# A nanobody against a PD(D/E)XK endonuclease domain

The surface this nanobody covered was a patch of strands, edged by loops and short helices, on a PD(D/E)XK endonuclease domain-containing protein from the Microgenomates group. Every structure and every shift in binding described here was computed by a model, and none was measured.

Target sequence: MYPTHFKGLLGELSFIVHLVEKGYVVLTPINSNSCYDIVAEKDGKFTRIQVKYLTSKNGRLRVELDRPKRKTKTYMDRDVDAMGVYDSKNKKFYLIPISSIHHKSEIWLRVSQPRNSQVKNINFAEEFEF

Starting nanobody: QVQLVESGGGLVQAGGSLRLSCAASGRTGRIYRTGWFRQAPGKEREFVAAIERYSGRTYYADSVKGRFTISRDNAKNTVYLQMNSLKPEDTAVYYCAADINILNPPDIPENYDYWGQGTQVTVSS

Numbering runs sequentially along each chain and follows no antibody scheme. At the start, the binder's CDR3 lay across the target's strands, with backbone hydrogen bonds to target K45. CDR2 rested by target P97, S99 and S100, and CDR1 reached target E126 and E127. All changes were made in the binder, each time on the best design so far, which I call the template.

## CDR3 and the strand surface

The first design changed S to G at position 55 in CDR2 and L to G at position 103 in CDR3, and predicted binding fell sharply. S55 had only grazed target S99, whereas L103 had nestled among target Y24, A40, T47, L95 and F130. The model could not place the variant reliably. Emptying that largely hydrophobic pocket seemed the likelier cause, although the changes were not separated.

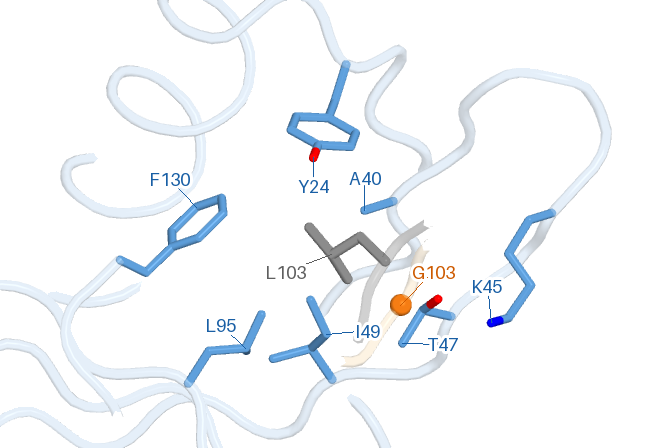
L to G at binder position 103, overlaid on the template's pose near target Y24, L95 and F130, with the old side chain gray, the new one orange and target residues blue. Throughout, dashed lines are the polar contacts of just the one model drawn; the text counts only contacts that most of the models share.

Given S to D at position 55 and I to Y at position 102, the next design was expected to surpass the template. D55 settled against target S99. Y102 kept the backbone bond to target K45 and the contact with L95 and P97, while extending to T47 and A82. Binder Y32 also gained a hydrogen bond to the backbone of target L95. Fuller coverage at either site could have helped, and this became the template.

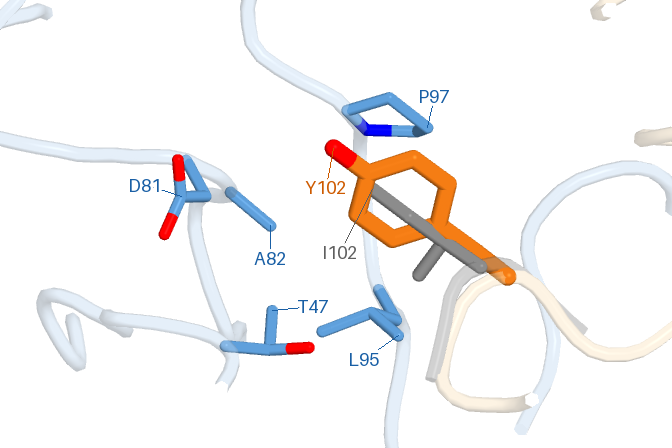
I to Y at binder position 102, with target T47, A82, L95 and P97.

Changing L to F at position 103 and P to L at position 105 gave a predicted loss of affinity. The phenylalanine reached further, adding target L19 and I49, and L105 lay against target D43 and K45 as the proline had. However, binder Y102 left target A82, and binder I108 and N111 both let go of target D43. The ring may have gained its reach by displacing the rest of the loop.

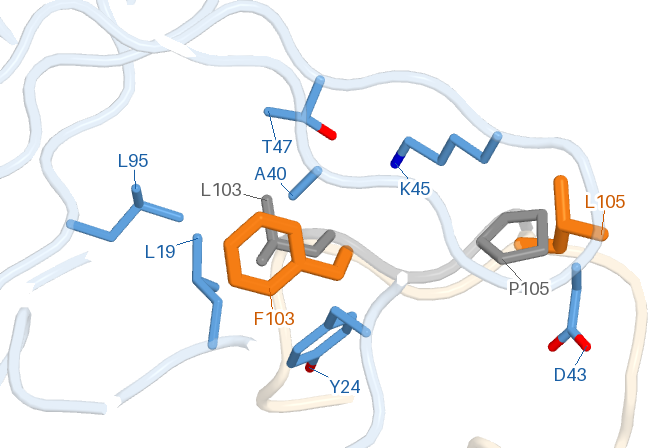
L to F at binder position 103 and P to L at 105, with target L19, Y24, D43, K45 and L95.

Binding-wise, the design with Y to L at position 102 and P to Y at position 105 was predicted to be severely impaired. L102 gave up target T47, while Y105 added contact with target G44 and a hydrogen bond to its backbone. The hydrogen bonds from binder Y32 to target L95 and binder N111 to target D43 disappeared. The new bond evidently did not compensate, but I could not assign the loss to either change.

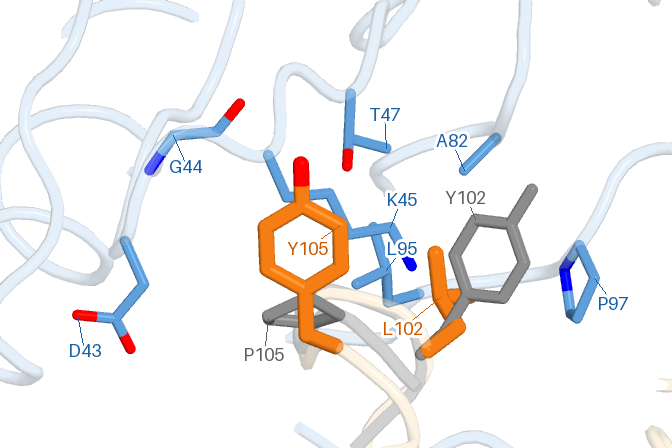
Y to L at binder position 102 and P to Y at 105, with target D43, G44, K45, A82 and L95.

Checked in silico, Y to G at position 102 with P to Y at position 105 looked like a major downgrade. No dependable pose emerged. Glycine removed the side chain that had covered target A82, L95 and P97, and probably loosened the backbone that bonded to target K45. The tyrosine at 105, shared with the previous design, was also a suspect.

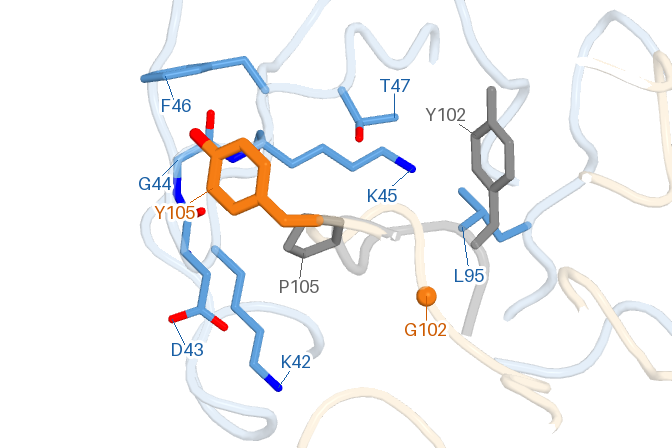
Y to G at binder position 102 and P to Y at 105, overlaid on the template's pose near target D43, K45, T47 and L95.

## CDR2 alongside CDR3

Introducing Y to G at position 54 and L to P at position 103 brought a steep decline in predicted binding. In the template, Y54 had lain against target P97, S99, S100 and F128, and L103 had filled the pocket by target Y24 and F130. The variant found no convincing placement, plausibly because both patches lost their cover and proline constrained the CDR3 backbone.

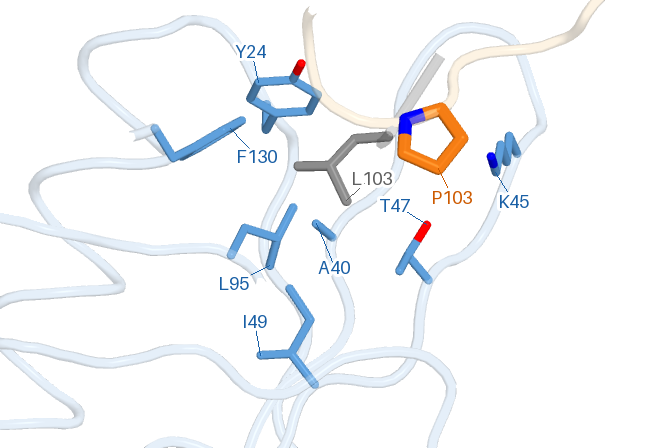
L to P at binder position 103, overlaid on the template's pose near target Y24, T47, L95 and F130.

The modelled effect of R to L at position 53 and I to V at position 108 was to reduce binding greatly. R53 had brushed target E127, whereas L53 found no lasting partner. V108 still touched target D43, and binder Y54 slipped off target S99. Losing a positive charge near an acidic patch may have mattered, but these modest contact differences did not explain so large a drop.

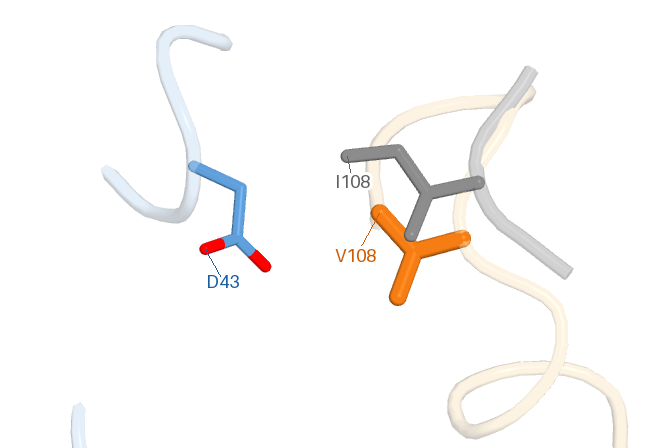
I to V at binder position 108, with target D43.

With I to L at position 100 and Y to M at position 102, the design was expected to bind better than the template. Neither residue at 100 held a steady contact with the target. M102 kept the backbone bond to target K45 and covered A82, L95 and P97, though not T47. Binder N104 gained a hydrogen bond to target K42, while binder Y32 lost its bond to target L95. Flexible methionine may have fitted this nonpolar patch more comfortably than a rigid ring. Both changes were carried forward.

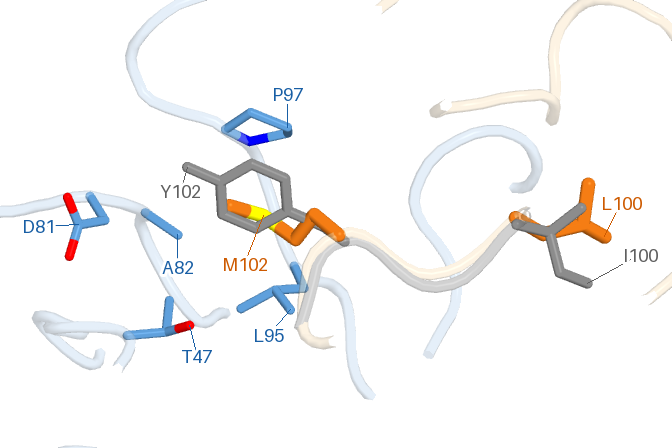
Y to M at binder position 102 and I to L at 100, with target T47, A82, L95 and P97.

Y to G at position 54, on its own, led to a predicted affinity loss. Where the ring had spanned target P97, S99, S100 and F128, glycine scarcely reached S99. Binder R53 moved onto target F128 and bonded to the backbone of E127, while binder N104 lost target K42. The arginine apparently could not stand in for the tyrosine.

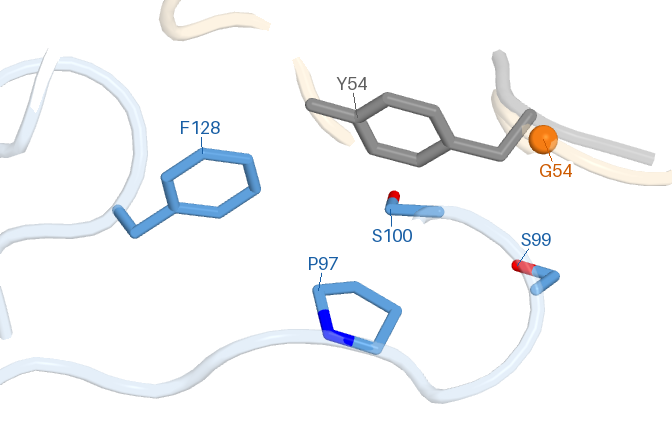
Y to G at binder position 54, with target P97, S99, S100 and F128.

Binding was also modelled as impaired with Y to L at position 54. Leucine retained only target S100. Binder D55 picked up a hydrogen bond to target S99, and the bond from binder N104 to target K42 again vanished. Together with the glycine result, this suggested that the site needed a broad ring, well suited to lying against a proline, and that hydrophobicity alone was insufficient.

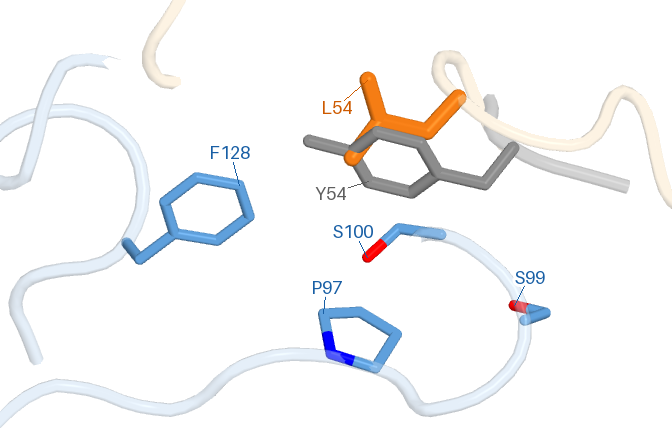
Y to L at binder position 54, with target P97, S99, S100 and F128.

## Around target K45

Returning M to Y at position 102 looked like a downgrade in the calculation. Tyrosine regained target T47 and kept everything methionine had touched, so the contacts did not account for the loss. Because L100 stayed in place, this comparison did isolate the predicted preference for methionine, even though tyrosine covered more of the target.

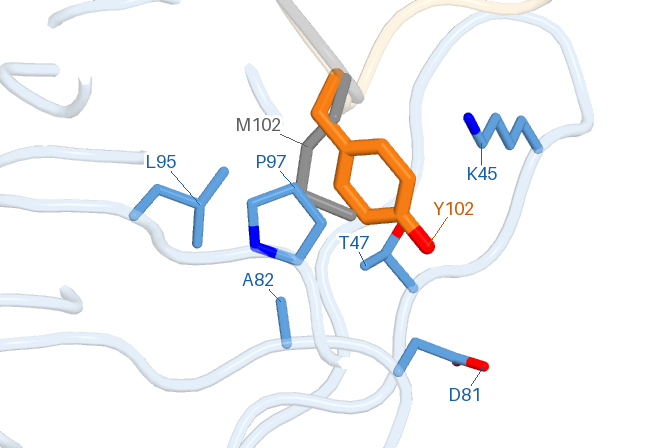
M to Y at binder position 102, with target K45, T47, A82, L95 and P97.

Introducing P to L at position 105 produced an improvement in predicted binding, and this became the template. Leucine met the same target residues, D43 and K45, and binder N111 lost its hydrogen bond to D43. The contacts offered no clear reason, though leucine may have lain better along the lysine's aliphatic stem or relaxed the loop. The result also pointed to F103 as the liability in the earlier pairing with L105, albeit on a different template.

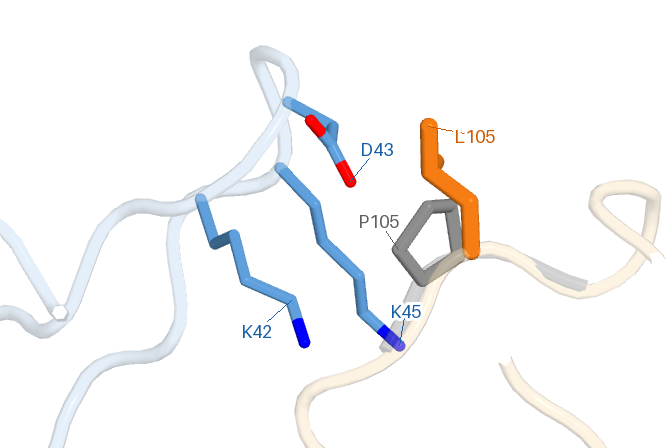
P to L at binder position 105, with target K42, D43 and K45.

Changing R to K at position 27 in CDR1 and L to Y at position 103 greatly reduced computed binding. R27 had formed a salt bridge with target E126, and L103 had sat among target Y24, T47, L95 and F130. The variant's pose was too uncertain to read. Since lysine preserved the charge, I suspected the bulky, hydroxyl-bearing ring in the pocket more.

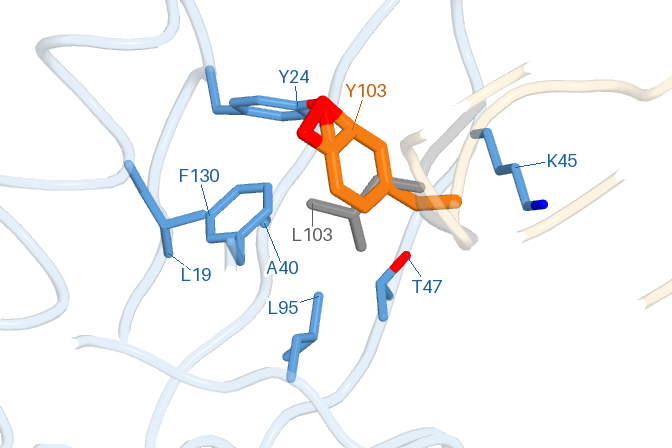
L to Y at binder position 103, with target Y24, T47, L95 and F130.

Given R to I at position 33 in CDR1, the design was expected to fall short of the template. The arginine had sat close to target K45, a like charge, so its removal might have seemed helpful. I33 made no stable target contact, while binder L103 gained target A40 and binder N104 bonded to target Y24. None of this explained the loss; perhaps the arginine supported the binder's own loops.

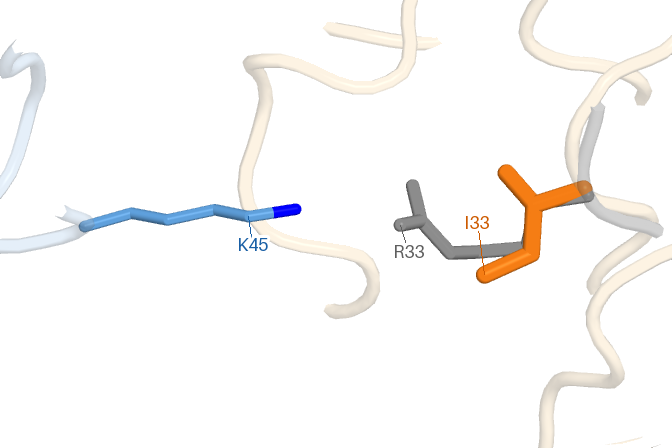
R to I at binder position 33, with target K45.

## The CDR3 tip

L to Y at position 103 with L to F at position 105 resulted in a large predicted loss. Rings replaced both the leucine in the pocket by target Y24 and F130 and the one beside target D43 and K45, and the model settled on no trustworthy complex. This had now happened with Y103 alongside different partner changes, strengthening the suspicion that it did not fit.

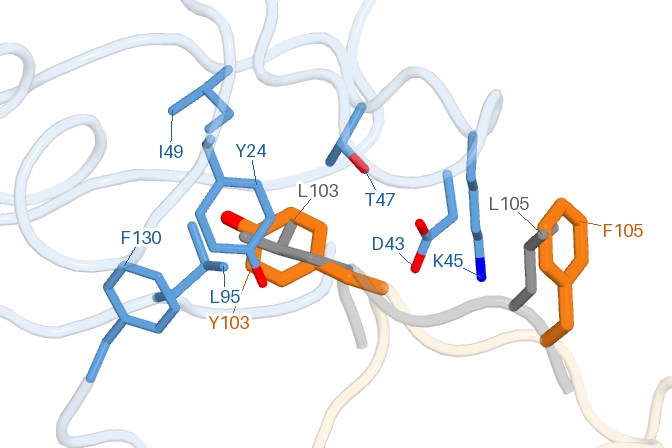
L to Y at binder position 103 and L to F at 105, with target Y24, D43, K45, L95 and F130.

With M to I at position 102, the starting residue, predicted binding was impaired. Isoleucine kept the backbone bond to target K45 and the contact with L95 and P97, but no longer reached A82; binder L103 gained target A40. Reach to A82 seemed useful, though not sufficient, since tyrosine and leucine had also touched it.

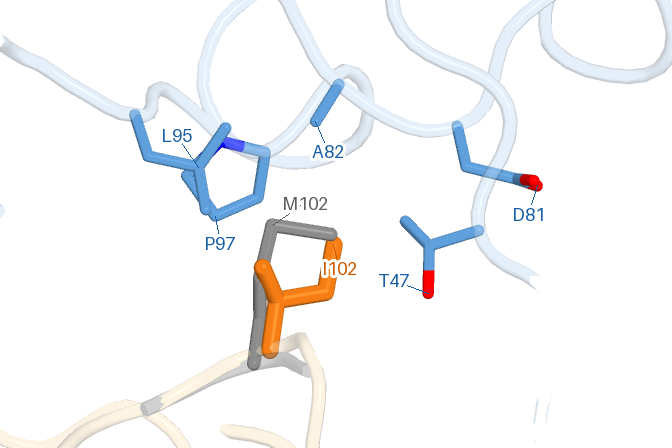
M to I at binder position 102, with target A82, L95 and P97.

In silico, L to P at position 103 with L to Q at position 105 looked like a severe downgrade, and no credible pose was found. Proline probably could not fill the space among target Y24, T47, L95 and F130, while glutamine put a polar group where leucine had met target D43 and K45. Their separate effects remained unknown.

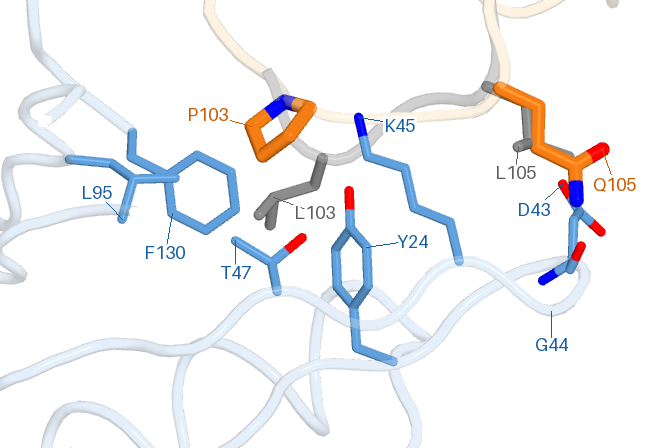
L to P at binder position 103 and L to Q at 105, overlaid on the template's pose near target Y24, D43, K45 and L95.

Introducing M to D at position 102 and L to W at position 103 gave a sharp decline in predicted binding. The model could not dock the variant with any certainty. Aspartate would have brought a charge to the nonpolar patch at target A82, L95 and P97, and tryptophan was probably too large for the neighbouring pocket. Either could have been enough.

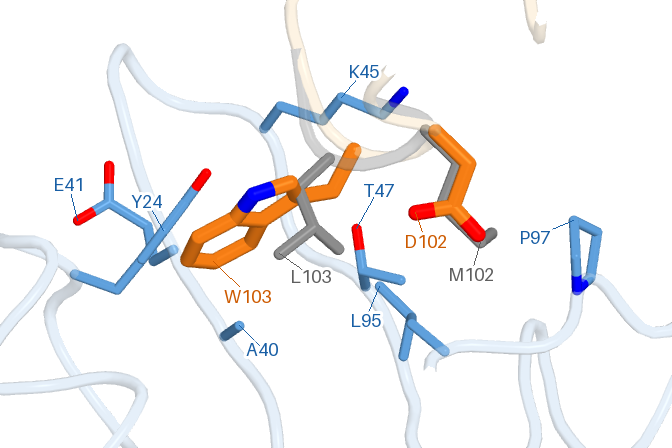
L to W at binder position 103 and M to D at 102, overlaid on the template's pose near target Y24, T47, L95 and P97.

## The whole interface

The best design overall carried S to D at position 55, I to L at 100, I to M at 102 and P to L at 105. It was predicted to bind far better than the starting nanobody, and its interface was modelled with confidence.

Final nanobody: QVQLVESGGGLVQAGGSLRLSCAASGRTGRIYRTGWFRQAPGKEREFVAAIERYDGRTYYADSVKGRFTISRDNAKNTVYLQMNSLKPEDTAVYYCAADLNMLNLPDIPENYDYWGQGTQVTVSS

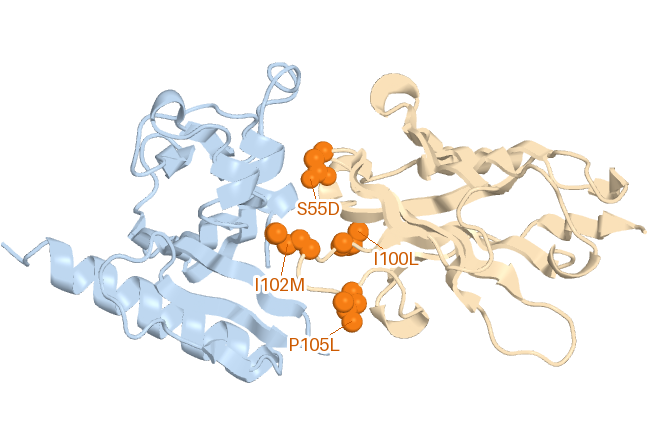
The final complex, with the target pale blue, the binder pale orange and the side chains that differ from the start as orange spheres.

The predictions favored a CDR3 held to target K45 by backbone hydrogen bonds from binder positions 102 and 104, with moderately sized hydrophobic side chains around them. At 102, over target A82, L95 and P97, methionine beat both tyrosine and isoleucine. At 103, among target Y24, T47, L95 and F130, every design that replaced leucine fared worse, though always with a second change present. At 105, beside target D43 and K45, leucine beat proline.

Around that core, the predictions favored tyrosine at binder position 54, against target P97, S99 and S100, and arginine at 33 despite the nearby like charge. Binder D55 and L100 arrived with other changes, so their own worth was unresolved, as was that of R53 and the salt bridge from R27 to target E126. The choices to avoid were glycine, proline or an aromatic ring at 103, glycine or aspartate at 102, and a smaller side chain at 54, with aromatics at 105 also suspect. Touching more of this target did not by itself improve predicted binding.